# A nanobody against a YgiT-type zinc finger protein

This site on a bacterial YgiT-type zinc finger domain-containing protein poses a mixed chemical problem. Nonpolar side chains lie among glutamates, an arginine and the polar backbone of a strand. A binder has to cover the greasy surface while compensating the polar groups it takes away from water.

Target: MKCVICKLGETRPGTATITLSRDGTTLVVKGVPASVCANCGEEYVDEGTAARLLRTAEEAARAGVQVDVREYVAA

Starting nanobody: QVQLVESGGGLVQAGGSLRLSCAASGRISITDPMGWYRQAPGKQRELVAAITGEDFTNYGDFVKGRFTISRGNAKNTVYLQMNSLSVEDTAVYYCAARKHPLNLDRLRNPNRWEYWGQGTQVTVSS

Predicted structure:
Amino acid sequence: MKCVICKLGETRPGTATITLSRDGTTLVVKGVPASVCANCGEEYVDEGTAARLLRTAEEAARAGVQVDVREYVAA
Amino acid sequence: QVQLVESGGGLVQAGGSLRLSCAASGRISITDPMGWYRQAPGKQRELVAAITGEDFTNYGDFVKGRFTISRGNAKNTVYLQMNSLSVEDTAVYYCAARKHPLNLDRLRNPNRWEYWGQGTQVTVSS
């Protein structure tokens, strides 16, 4: 799709590294499926994937995890 | 499309508190970041606070613990609790939203937001 932020690039299938932080907990998830703008690097992650990442980060925070770095796993 | 409507602005004495509200219409999910920016006359728009999920937040450096962003029960409403206000906080406060989650650090750039409200004036008198 055409990037709605820079309005110059096209997005292409790719991956993103998503970092979710709150007080005491940082979760870094690598290899997240995304549409990535070839011009400005804007990353577009679909709603289902985003919901999964947020639930994972909430669980890590409740478990007292300080920092975790992992690869994205579908399902 | 998403429309954003701010409320809660007004005149307040220095040292006082205000709570701003922003309601989104249309489809907004808990995964879509929402946030607050402000713009004083002659200045550029600057980040006040951003949130994704229930409590993944990022604040502008000037906030220094005085302001808190939160999400309402319906997940399509965000609030900005502003305490210990000073004259320097006088500005138009804008609600913003973006579909598709991003690292909140990148959302310090106002050009990275898709939807903007009309703004609500906050005036702090000495």

All structures here are predictions, and the outcomes are computed from them rather than measured. Residues are numbered sequentially along each chain, without an antibody scheme, and every edit is to the binder.

## The nonpolar patch and the acidic strand

The first design combines I30W, F56R and E114F. Binder I30 grazes target L54, E114 rests on target V4, and F56 covers target L20, S21, R22, L54, A57 and E58. It is predicted to bind worse than the start, and no reliable pose emerges. Arginine probably suits the two leucines and neighboring R22 poorly, though the other edits may contribute.

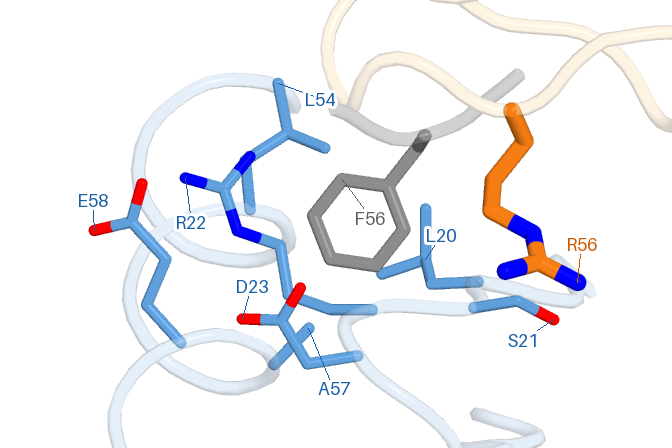
Binder F56R near target L20, R22 and L54, with the old side chain gray, the new one orange and target residues blue. Each close-up shows one of several predicted models, with close polar atoms joined by dashes; the text counts only contacts that most of the models share.

R98Y and R112K alter two arginines that form salt bridges with target E42; R98 also touches target I5. The pair is computed to be unfavorable. Its pose is uncertain, but tyrosine cannot supply a positive partner for the glutamate, which may be the cost.

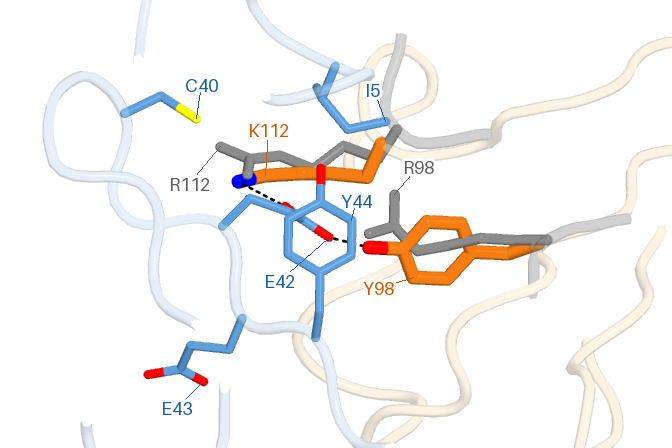
Binder R98Y and R112K near target I5, E42 and E43.

Next come H100F and L102H, at residues lying against target Y44 and E43, respectively. Predicted binding is about the same, so the start remains the best design so far. Binder F100 still meets Y44, and H102 hydrogen-bonds to target E42. Binder T52 gains target L54 while R98 loses target I5. Either ring apparently serves against the tyrosine.

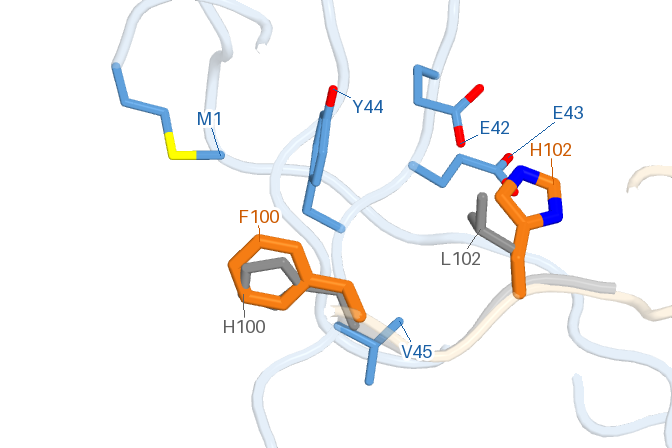
Binder H100F and L102H near target E42, E43 and Y44.

F56V shrinks the side chain covering target L20 and L54. Its partner, N103I, replaces an asparagine that touches target I18 and hydrogen-bonds to the backbone of target T17 and T19. This design is expected to be a weaker binder and cannot be placed reliably. Isoleucine's inability to make those bonds is a plausible cause, but the edits are not separated.

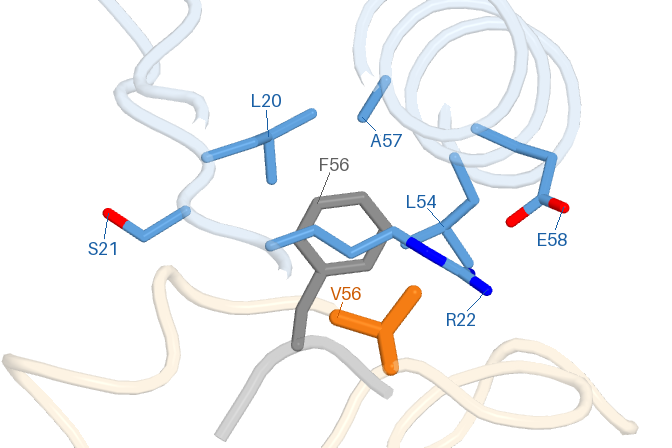
Binder F56V near target L20, R22 and L54.

G53S, T57I and R106D change residues that respectively brush target L54, brush target S21 and form a salt bridge with target E43. The combination is computed to be unfavorable, with no dependable pose. Aspartate may repel E43, and serine may fit poorly where glycine was.

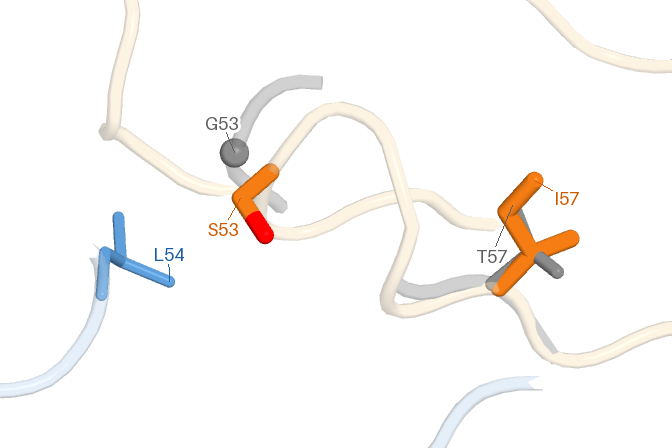
Binder T57I and G53S laid onto the earlier design's pose, with target L54.

F56R and L102H now appear together, replacing the ring on the target's leucines and the leucine against target E43. Binding is predicted to be worse, and the pose is unresolved. Since L102H was tolerated alongside H100F, suspicion falls on the arginine.

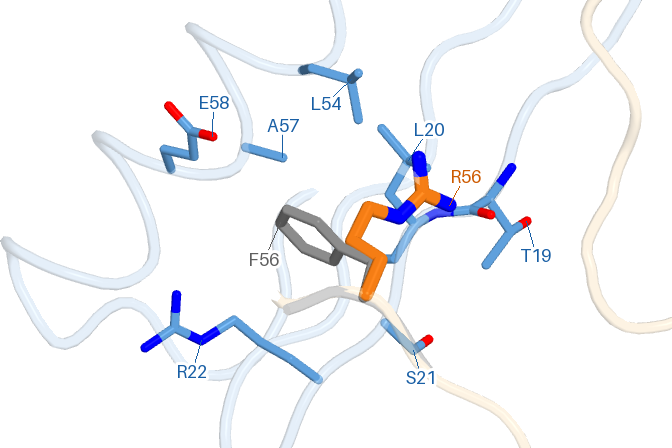
Binder F56R laid onto the earlier design's pose, near target L20, R22 and L54.

## CDR2 and CDR3 around the helix

Still working from the start, E54D shortens an acid close to target E58, and P101M replaces a proline resting on target A50. This design is predicted to bind better, and both edits carry forward. Binder D54 has no stable contact, while M101 only skims target E42 and E43. Binder L102 now reaches target L20 and L54, although R27 loses its salt bridge to target E47. Less repulsion and a rearranged CDR3 could both help.

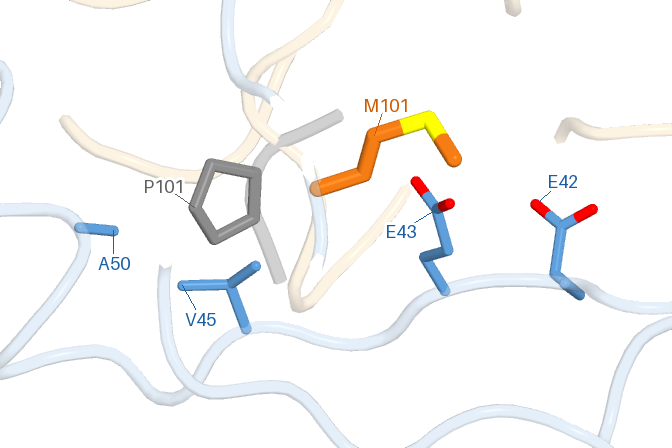
Binder P101M near target E42, E43 and A50.

On this background, G53P replaces the glycine grazing target L54. R98Y removes an arginine that touches target I5, pairs with target E42 and bonds to the backbone of target E43. A far weaker binder is expected, with no trustworthy pose. Proline may distort CDR2 while tyrosine forfeits the charge pair.

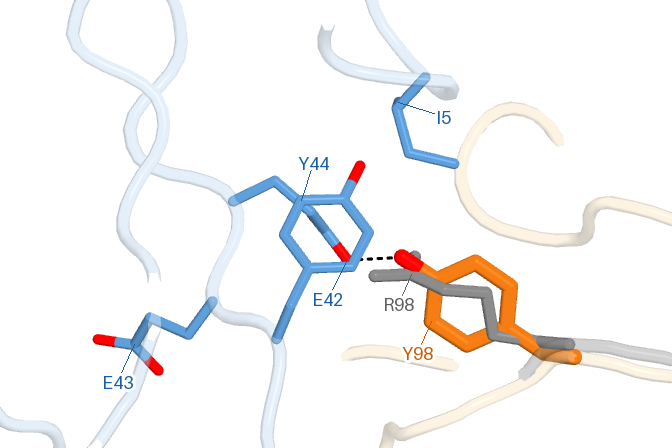
Binder R98Y near target I5, E42 and E43.

G53M and N103L change that same glycine and the asparagine bonded to target T17 and T19. They are computed to be strongly unfavorable. Without a credible pose, crowding at binder position 53 and lost hydrogen bonds at 103 remain conjectures.

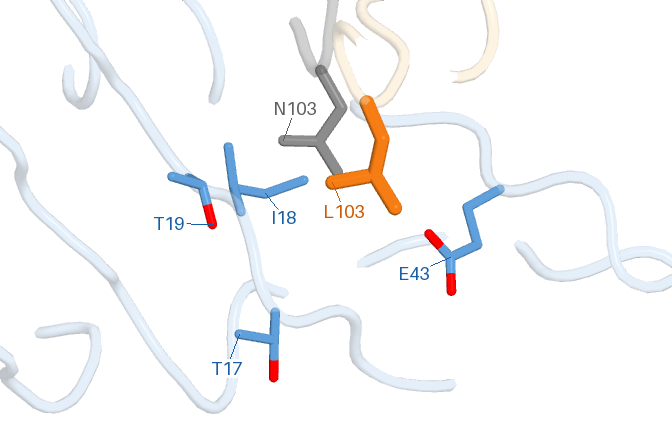
Binder N103L near target T17, I18 and T19.

M101A trims the methionine skimming target E42 and E43, and R106K swaps the arginine paired with E43. Predicted binding hardly changes, and neither edit is kept. Binder A101 makes no lasting contact, K106 preserves the salt bridge, and R27 regains target E47. The methionine seems to contribute little in this arrangement.

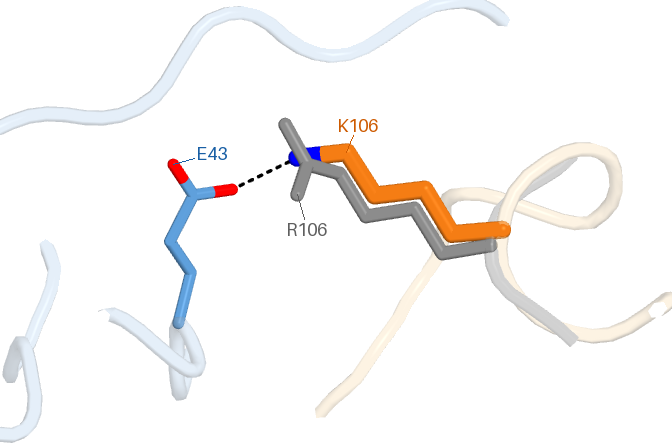
Binder R106K beside target E43.

S29L changes a CDR1 serine against target E47, while R112K changes an arginine that lies against and pairs with target E42. The design is predicted to bind worse than the best design so far. Binder L29 still touches E47, and K112 keeps the bridge but not the packing. Binder M101 gains the target helix, but H100 loses its backbone bond to target V45, and R98 and L102 lose some packing. Arginine's broad end may support CDR3 better, though S29L could also be responsible.

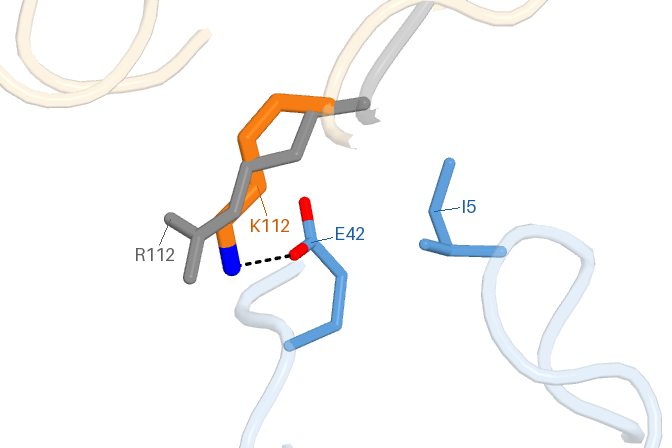
Binder R112K near target I5 and E42.

D55N neutralizes the partner of target R22, and L102Y enlarges a leucine nestled among target I18, L20, A50, L53 and L54. The result is computed to be unfavorable. Binder N55 touches R22 without a salt bridge, Y102 lies against target E42 and E43, and M101 moves onto target A50 and L54. Leaving R22 unpaired or misfitting the bulky ring could explain it.

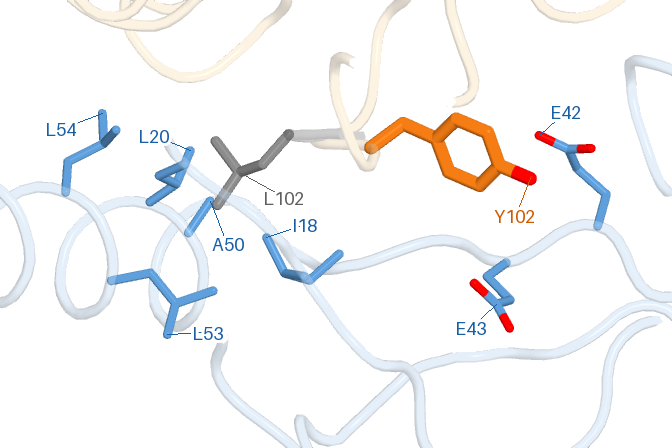
Binder L102Y with target I18, L20, E42, E43 and L54.

G53Y and N111V alter residues in faint contact with target L54 and I5, respectively. Predicted binding is far worse, and no pose is convincing. Every replacement of binder G53 has accompanied a decline, suggesting a need for glycine's small size or flexibility, although none was made alone.

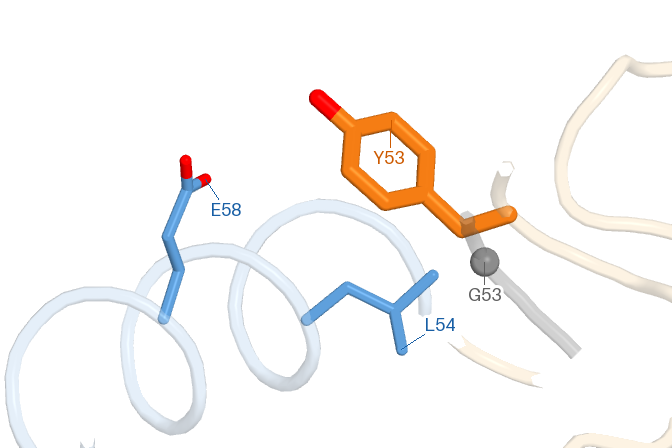
Binder G53Y near target L54 and E58.

## The strand edge and its neighbors

L102I reshapes the leucine among the target's nonpolar residues, and D105Y replaces an aspartate with no consistent contact. This design is expected to be a stronger binder and becomes the best design so far. Binder I102 only brushes target I18, E42 and E43, and Y105 finds no steady partner, so their own contacts do not explain the gain. It may be indirect: binder T57 forms a backbone bond with target S21, T52 meets target L20, and M101 meets target I18. Some contacts disappear, including the bond from binder H100 to target V45.

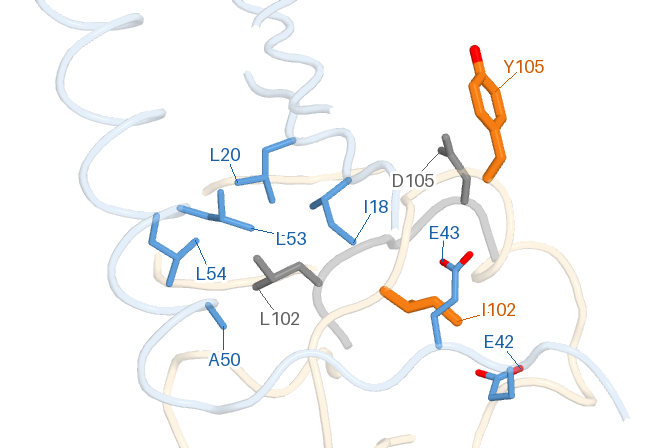
Binder L102I and D105Y with target I18, L20, E43 and L54.

F56Y, N103Q and E114V change the ring on the nonpolar patch, the asparagine bonded to target T17 and T19, and the glutamate against target V4. Together they are computed to be unfavorable. Binder Y56 adds bonds to the backbone of target L54 and E58, Q103 keeps T17 but loses T19, and V114 makes only glancing contact. The new contacts of binder T52, T57 and M101 vanish, and D55 approaches the like-charged target D23. The added bonds may not repay a poorer fit along the strand.

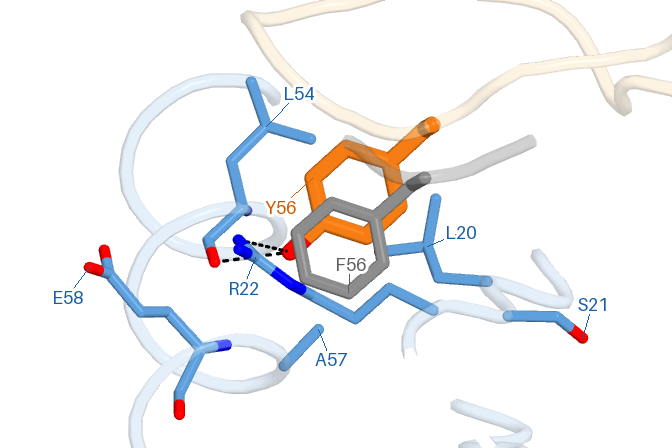
Binder F56Y near target L20, L54 and E58.

F56S and I102D replace the ring covering target L20 and L54 and the isoleucine brushing target I18, E42 and E43. The design is predicted to bind far worse and has no reliable pose. Serine probably leaves the leucines poorly covered, while aspartate may repel the glutamates.

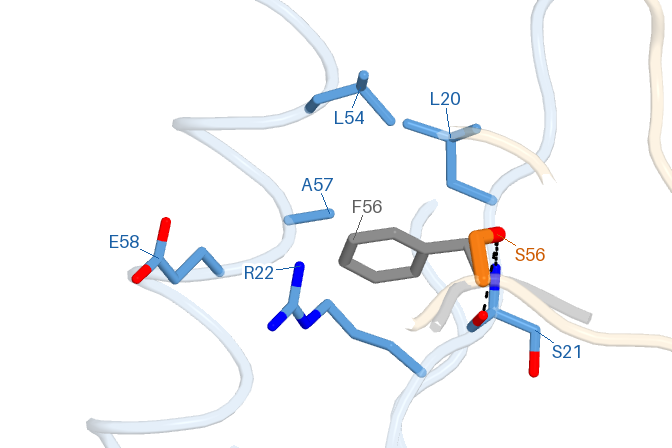
Binder F56S near target L20, R22 and L54.

T52I changes a threonine on target L20, D55G removes the acid paired with target R22, and R106Y replaces an arginine engaging target E43 and the backbone of target G41. The trio is computed to be favorable and is kept. Binder I52 stays on L20, while G55 and Y106 touch the target only lightly. Binder D54 takes over the R22 salt bridge, and L104 gains a backbone bond with target T19. Glycine may let CDR2 settle differently, and isoleucine is a plausible match for leucine.

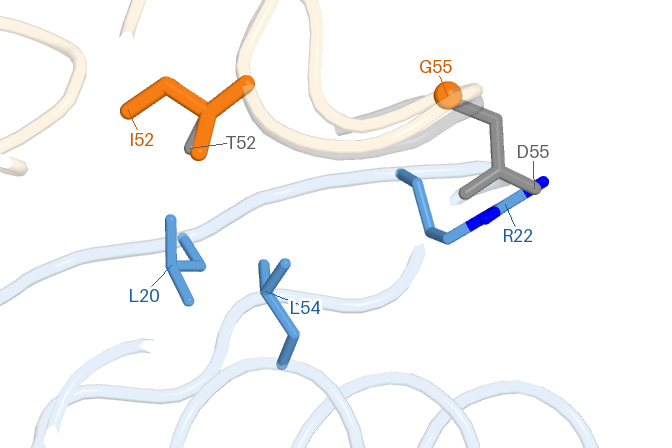
Binder T52I and D55G near target L20, R22 and L54.

F56V returns, this time with N103D. The ring spans target L20 to R22 plus L54, A57 and E58, and the asparagine bonds to target T17 and T19. This design is predicted to bind better, and both edits stay. Binder V56 retains target L20, R22 and L54, and D103 bonds to both the backbone and side chain of T19. Binder I52 shifts from target L20 to L54, and D54 is no longer close to target E58. Valine thus seems sufficient here; its earlier result may reflect N103I or the different surrounding loops.

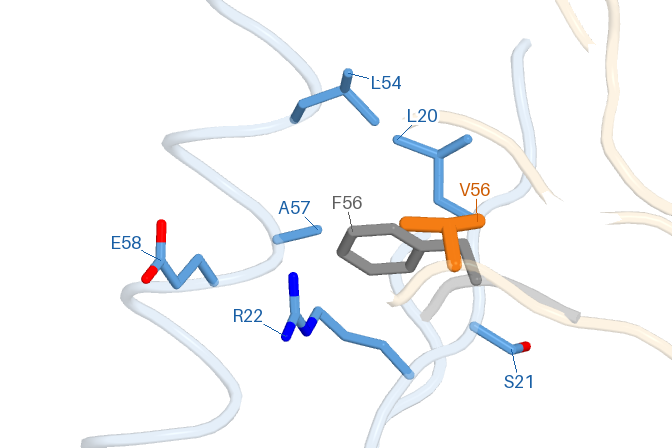
Binder F56V with target L20, R22, L54 and E58.

## The interface as a whole

That design is the best overall and is expected to be a far stronger binder than the start. It carries T52I, E54D, D55G, F56V, P101M, L102I, N103D, D105Y and R106Y, and its interface is modelled with confidence.

Final nanobody: QVQLVESGGGLVQAGGSLRLSCAASGRISITDPMGWYRQAPGKQRELVAAIIGDGVTNYGDFVKGRFTISRGNAKNTVYLQMNSLSVEDTAVYYCAARKHMIDLYYLRNPNRWEYWGQGTQVTVSS

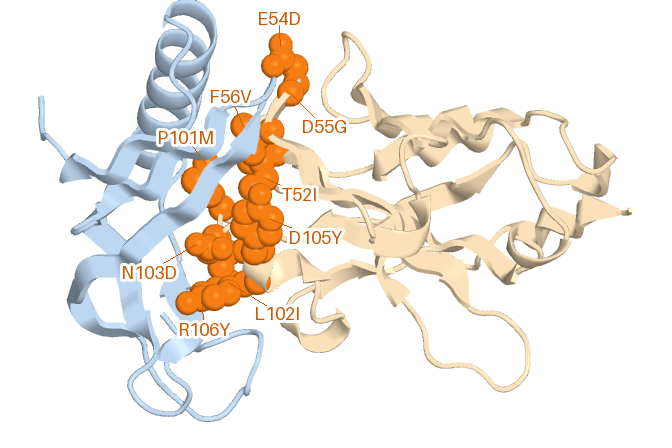
The whole final complex, with the target pale blue, the binder pale orange and side chains that differ from the start as orange spheres.

The predictions favor nonpolar side chains at binder positions 52, 56 and 101 to cover target L20 and L54, with binder T31 against the helix and a ring at 100 against target Y44. Along the strand they favor a short hydrogen-bonding side chain at binder 103, backbone bonds from T57 and L104 to target S21 and T19, and Y105 touching both. They also favor matched charges: an aspartate in CDR2 for target R22, and binder R98 and R112 for target E42.

They disfavor replacing binder G53, putting a charged or small polar residue at 56, using a nonpolar or longer one at 103, and placing acids at 102 or 106 near the target's glutamates. Because the edits always come in groups, each of these preferences is an inference that may depend on its neighbors.